# Nanobody design against an S1 motif domain-containing protein from a viral metagenome

Target sequence: MSLQNVFYPSIIDYIQELFPNEVNAHADINTILLEKVKNSIGDKCSKEGYIKKESIKLIDRSIGKIVSSHFNGNIIFNLKLEVDICNVTEGNIIKCKVAGINKVGIMCEKKPLIIVLSKIYHEHNLEKFESIQIGDIIDVEVICSRFEYNDNEINVVGKLLDI

Starting nanobody, numbered sequentially like the target: QVQLVESGGGLVQAGGSLRLSCAASGRSISTYSMAWFRQAPGKEREFVAAVSYTGYTKYADSVKGRFTISRDNAKNTVFLQMNSLKPEDTAVYYCAATTFRPSLGNPEFREYWGQGTQVTVSS

Co-folded model of the target and the binder:
Amino acid sequence: MSLQNVFYPSIIDYIQELFPNEVNAHADINTILLEKVKNSIGDKCSKEGYIKKESIKLIDRSIGKIVSSHFNGNIIFNLKLEVDICNVTEGNIIKCKVAGINKVGIMCEKKPLIIVLSKIYHEHNLEKFESIQIGDIIDVEVICSRFEYNDNEINVVGKLLDI
Amino acid sequence: QVQLVESGGGLVQAGGSLRLSCAASGRSISTYSMAWFRQAPGKEREFVAAVSYTGYTKYADSVKGRFTISRDNAKNTVFLQMNSLKPEDTAVYYCAATTFRPSLGNPEFREYWGQGTQVTVSS
């Protein structure tokens, strides 16, 4: 089954700290908190997947608490956020655009996914594999995905869909 | 069309340091993700460190904090600074290159390989 949207909504808890002068600004506290959160975790990978920056919504926040022991006067807010997260798993089928070809394989893009198809794993059907050109739209089956905290992309190993 | 030549290997005492160099020719490495792999006798080639063409770096857990990868696109060269060397770091070290950004740790995605340089760490 081909995935048109690789993002899904999720609710996460997040702790955001503000300096006292940031709290004293004329701007709405919720606006300041949301902008800091977007800059801190937006368009980056969390432990669970890539978080789309513009999807981040502040659902709820705590009353601020002063941190007496670390940064004098800093205020901590516990936030509940709705975010769109991208992660893909084995067997997912992704329609993507060929962005690069070299002697070891094909690289495709579907932001935030960077998908690589290895020539070695397509030796049974090398003729079809080598007919693919930059700019083609192809269907790829996910073998595995890899990312680490704060990565700005998800690395995917895929294979041509034989169906 | 990219040729990679490693240098800087040798024999070093445990706790010592070495700096490996990987000189590239044929094309500029400015569009390549560059990596170091190593292979000890009887073992599979394992990932050590990588630097993407945008400057993003990754390290194997076994070398984090001890090794630093860097690139100098003007000199078409990649470096691996190895500090606090241990006997288990003994291996042939290979430089590798790809135009692909993903999977920095997977050798199947490396287009070009050097011949390797021996690093031996004595106790």

All structures here were computed, and each effect on binding is a prediction from the modelled interface, not a measurement.

## CDR3, CDR2 and the strands around target N102

The first variant was F100L/S103N, both in the binder's CDR3. F100 lay against target N102, G105, I106, M107 and V116, while S103 grazed target R146 and N155. The pair was predicted to impair binding, and the starting design remained the template. No reliable pose emerged, but leucine may cover that broad patch less well than a flat ring.

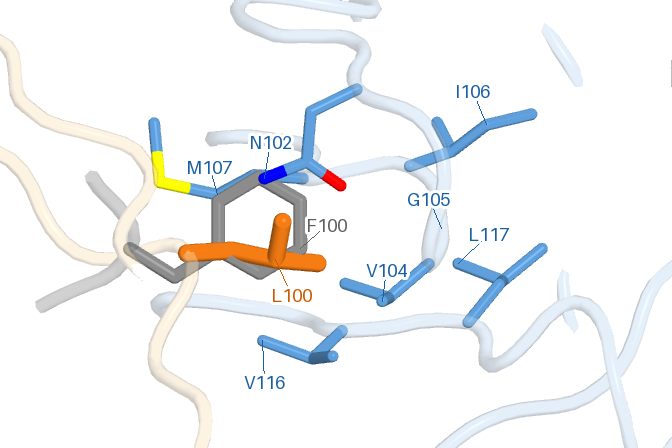
F100L near target N102, I106, M107 and V116, with the old side chain gray, the new one orange and target residues blue. Only one of the repeated predictions is pictured each time, with dashes for its possible hydrogen bonds; only those that persist from model to model count as bonds in the text.

Y56K/P102V/N106D altered a CDR2 tyrosine hydrogen-bonded to target D151, a proline resting on target I114 and an asparagine with no steady contact. Predicted binding deteriorated sharply versus the template. The binder could not be placed with confidence, leaving the cause unclear.

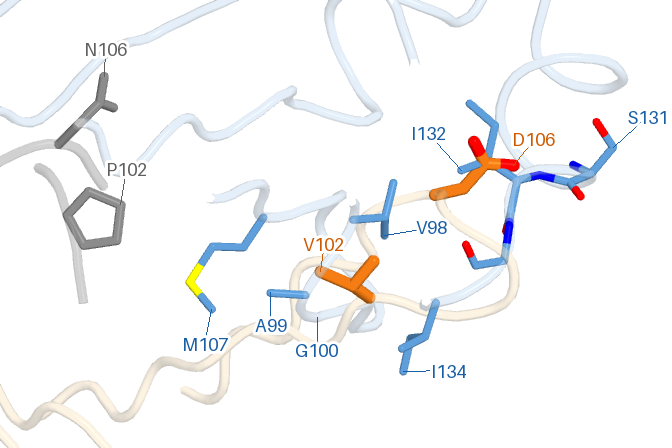
P102V and N106D, overlaid on the earlier pose, with target A99, G100 and M107.

In R101T/P102R/Y112R, the original R101 formed a salt bridge with target E153 and joined P102 against target I114, while Y112 leaned on target K103. This variant was expected to bind much less strongly. Its pose was unresolved, though an arginine at 112 might be repelled by the target lysine.

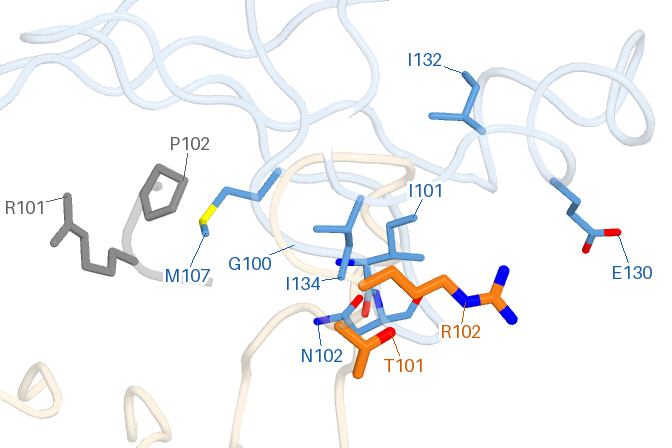
R101T and P102R, overlaid on the earlier pose, with target I101, N102 and M107.

F100L/S103W/E111A revisited the phenylalanine and serine and replaced E111, which lay along target N102, K103 and V104 and hydrogen-bonded to N102 and the K103 backbone. The combination was a major setback for predicted binding. No convincing complex formed, perhaps because alanine cannot make the glutamate's hydrogen bonds, although the other mutations may have contributed.

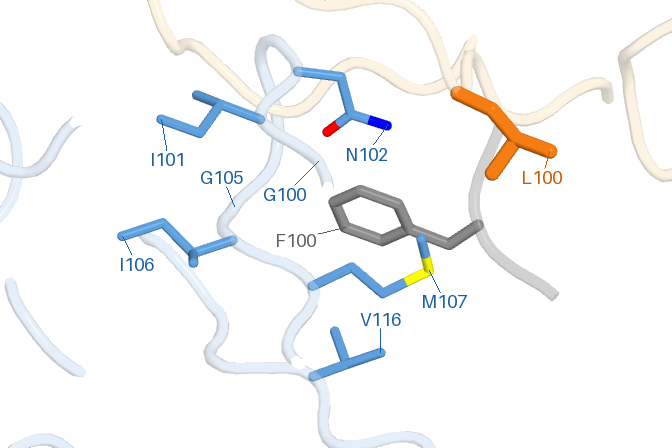
F100L, overlaid on the earlier pose, with target N102, I106, M107 and V116.

T99G/S103R removed a hydroxyl group from a residue hydrogen-bonded to target N102 and enlarged the lightly contacting serine. Modelled binding deteriorated greatly. The pose was again uncertain. Arginine may have been too bulky at 103, or unwelcome near target R146.

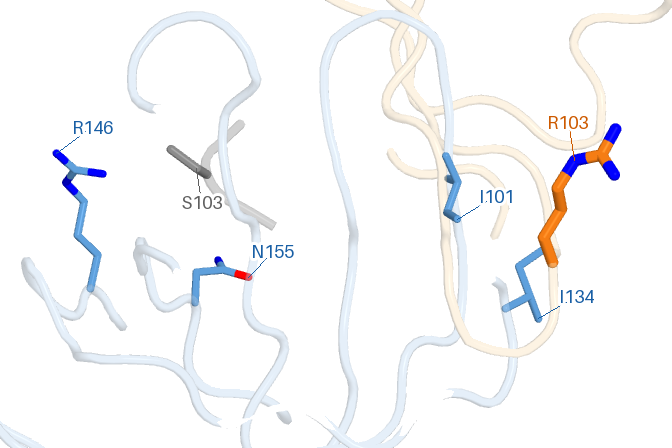
S103R, overlaid on the earlier pose, with target R146 and N155.

## CDR3 beside target V157 and V104

N106L/R110Y changed two peripheral binder residues: N106 had no steady partner, and R110 only brushed target V104. With these mutations, the nanobody became a much tighter binder in the prediction, and this variant became the template. L106 lightly touched target V157, and Y110 remained at the edge of V104. Less polar side chains plausibly suit these valines, but such slight contacts do not explain so large a gain.

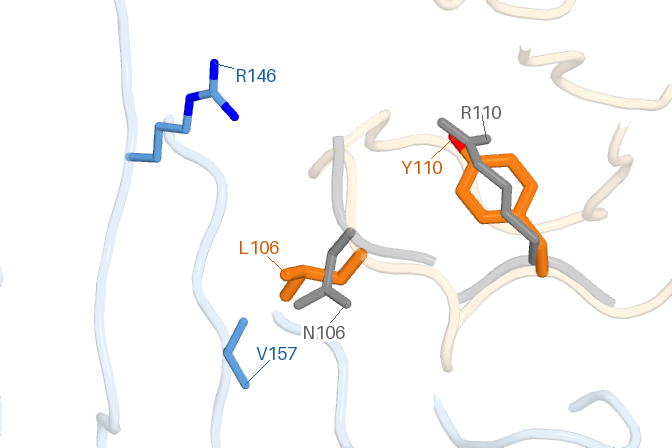
N106L and R110Y with target R146 and V157.

L106V/Y112K shortened the new leucine and replaced the tyrosine, which now only skimmed target K103. It was predicted to impair binding severely. Neither new residue held a steady contact, and framework D61 came near the like-charged target E148. Valine may have been too short to reach, and lysine poorly matched to another lysine.

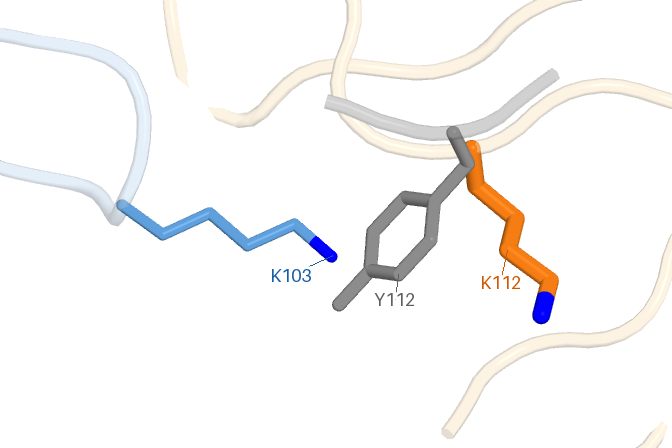
Y112K with target K103.

T98N/Y110F altered binder residues that lightly touched target N102 and V104, respectively. Computed binding fell far below the template's. Yet N98 gained a hydrogen bond to target N102, and F110 brushed V104 as before, so the contacts do not account for the loss.

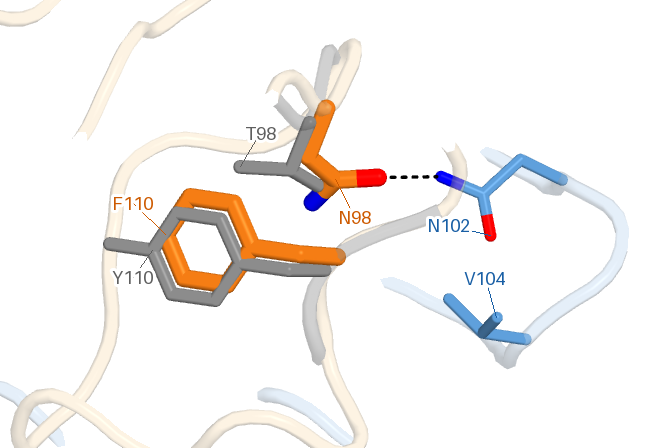
T98N and Y110F with target N102 and V104.

## The target's acidic loop and neighbouring strands

S103G/G105R changed a serine grazing target N155 and a glycine without a steady contact. This variant was predicted to bind more strongly, and it became the template. R105 formed salt bridges with target E148 and D151 and a backbone hydrogen bond to N155, while G103 stayed lightly against N155. The pose shifted, moving binder F100 off target G105 and V116 and onto target G100. Charge pairing with the acidic loop is a likely explanation, though glycine may also have helped CDR3 settle.

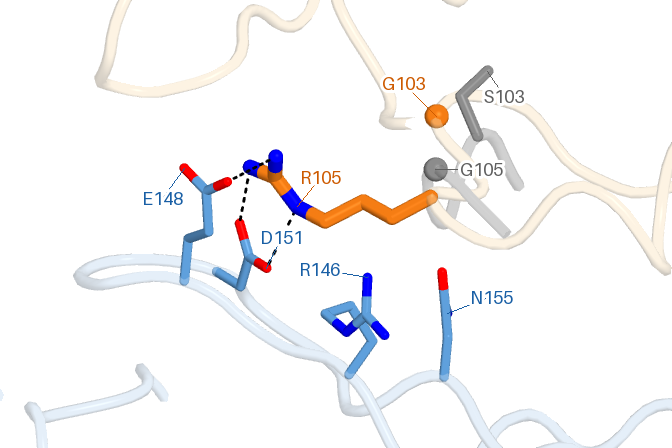
G105R and S103G, with the old binder overlaid on the new pose, near target R146, E148, D151 and N155.

R101Y/P102G/F109A came next. Binder R101 lay on target M107 and I114 and paired with target E109 and E153, P102 grazed E153, and F109 covered target I114, I115, V116 and N155. Together the mutations were an improvement for predicted binding and were carried into the template.

Y101 packed against target M107 and E109 and hydrogen-bonded to the latter, and G102 skimmed target M107, I114 and E153. A109 touched target V116 and made a backbone hydrogen bond to N102. Binder G103 and L104 gained backbone hydrogen bonds to target E153 and N155, respectively. T98 replaced T99 in bonding to target N102, and R105 lost its E148 salt bridge. Smaller side chains at 102 and 109 may have let the CDR3 backbone approach more closely.

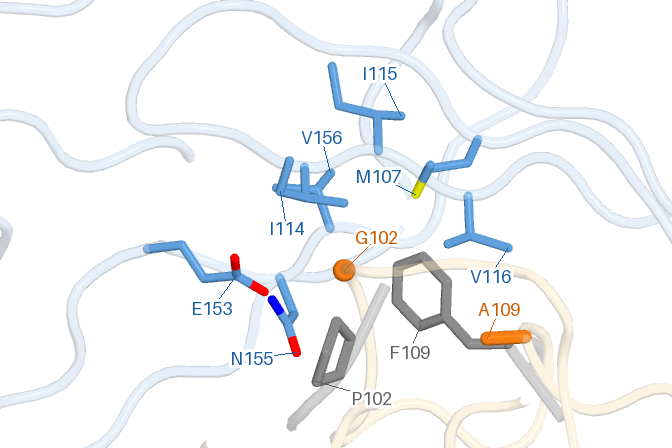
F109A and P102G with target M107, I114, V116, E153 and N155.

G103R/Y112M replaced the glycine whose backbone bonded to target E153 and the tyrosine resting on target K103. Modelled binding deteriorated steeply. No dependable pose was found, but an arginine could have crowded the close backbone contact, and methionine lacks a flat ring to lay against the lysine.

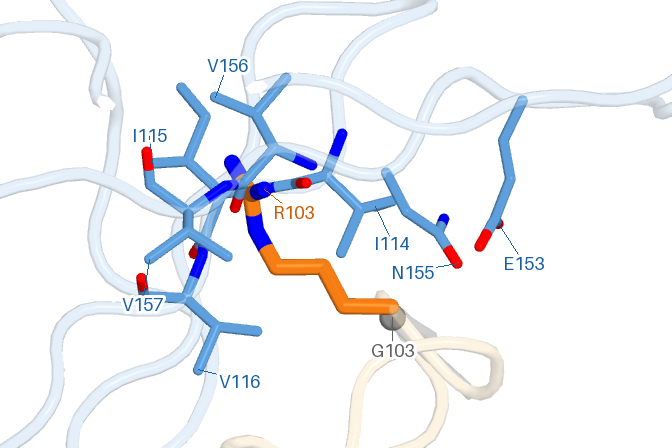
G103R, overlaid on the earlier pose, with target V116, E153 and N155.

T99R/G102F/Y110H involved only light contacts: T99 with target N102, G102 with target M107, I114 and E153, and Y110 with target V104. The nanobody became a weaker binder in the prediction. R99 packed against target N102, F102 lay on I114 and E153, and H110 still brushed V104. Binder R105 regained its salt bridge to target E148, but L104 lost its backbone bond to target N155, and Y101 and L106 lost some packing. The added bulk may have displaced the loop.

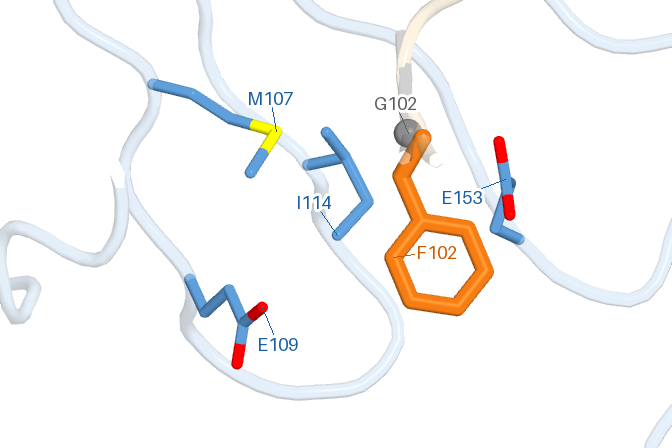
G102F with target M107, E109, I114 and E153.

## The flanks of CDR3, from target N102 to S118

T98H/F100N/G103L changed the threonine bonded to target N102, the ring covering target G100, I101, N102, I106 and M107, and the glycine bonded to target E153. It was expected to impair binding greatly. The complex was not modelled with confidence. A small polar asparagine would seem a poor replacement for the ring, and leucine may not fit at 103.

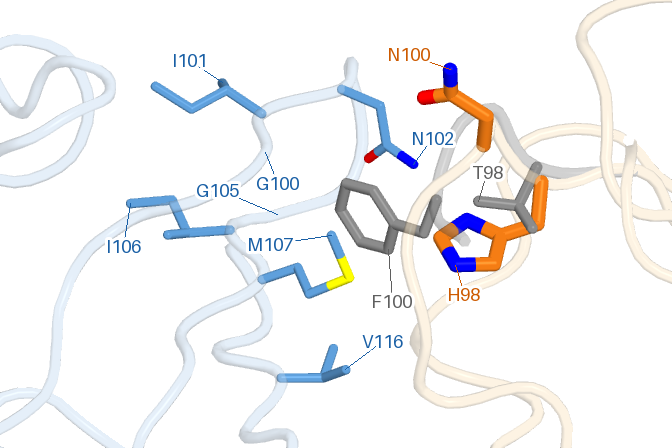
F100N and T98H, overlaid on the earlier pose, with target G100, N102, I106 and M107.

Y110S/E111I replaced the tyrosine beside target V104 and the glutamate that lay along target N102 to V104 and bonded to the K103 backbone. Predicted binding dropped far below the template's, with no trustworthy pose. Isoleucine's side chain cannot accept a hydrogen bond, which may have mattered, as may the loss of the tyrosine.

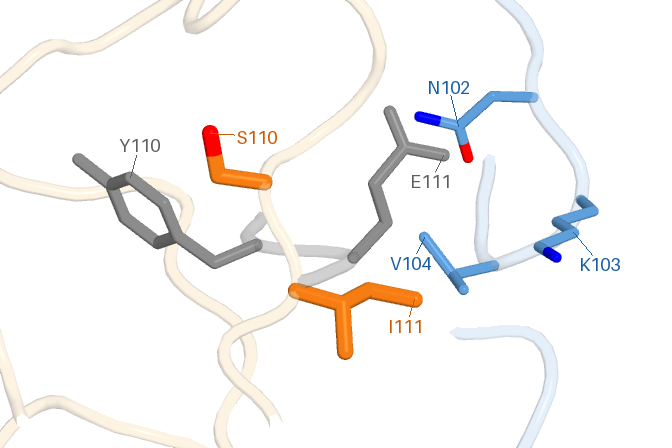
E111I and Y110S with target N102, K103 and V104.

T99S/Y101D/E108D shortened three binder side chains. T99 grazed target N102, Y101 engaged target M107 and E109, and E108 rested on target S118 and V157. The variant was predicted to bind about as strongly, and the template was retained. S99 still grazed target N102, D101 only brushed M107, and D108 kept V157 but lost S118. The tyrosine's contacts therefore appeared dispensable, at least in this combination.

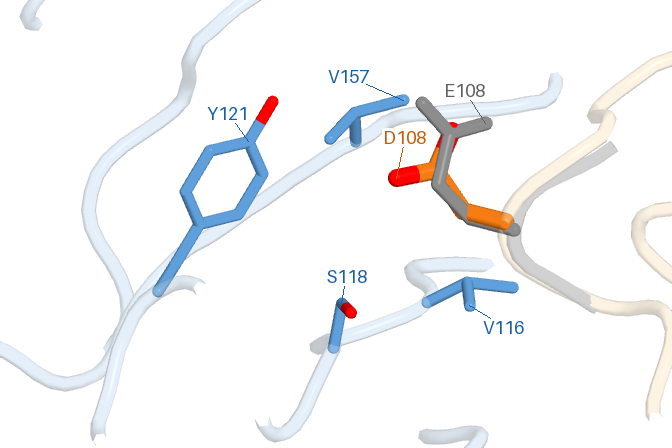
E108D with target V116, S118, Y121 and V157.

## What the target favors

The best design carried R101Y/P102G/S103G/G105R/N106L/F109A/R110Y. It had a confidently modelled interface and was predicted to bind far better than the starting nanobody.

Final sequence: QVQLVESGGGLVQAGGSLRLSCAASGRSISTYSMAWFRQAPGKEREFVAAVSYTGYTKYADSVKGRFTISRDNAKNTVFLQMNSLKPEDTAVYYCAATTFYGGLRLPEAYEYWGQGTQVTVSS

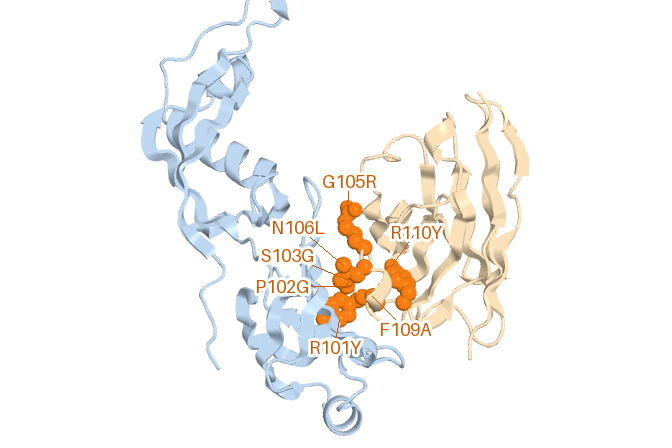
The final complex, with the target pale blue, the binder pale orange and side chains that differ from the start as orange spheres.

No mutation was tested alone, so these preferences are inferences. The predictions favor an aromatic ring at binder position 100 over target G100 to N102, I106 and M107, and a leucine at 106, which finally packed against target V116, R146 and N155 to V157. They favor positive charge toward target D151, supplied by K58 and R105. Around target N102 to V104, they favor keeping T98 and E111 for hydrogen bonds, Y112 against the lysine and Y110 at the edge.

Small residues at binder positions 102, 103 and 109 accompanied backbone hydrogen bonds to target E153, N155 and N102, while 99, 101 and 108 tolerated shorter side chains in one combination. The predictions argue against bulk at 102 or 103, positive charge at 112, and removal of the ring at 100 or the glutamate at 111.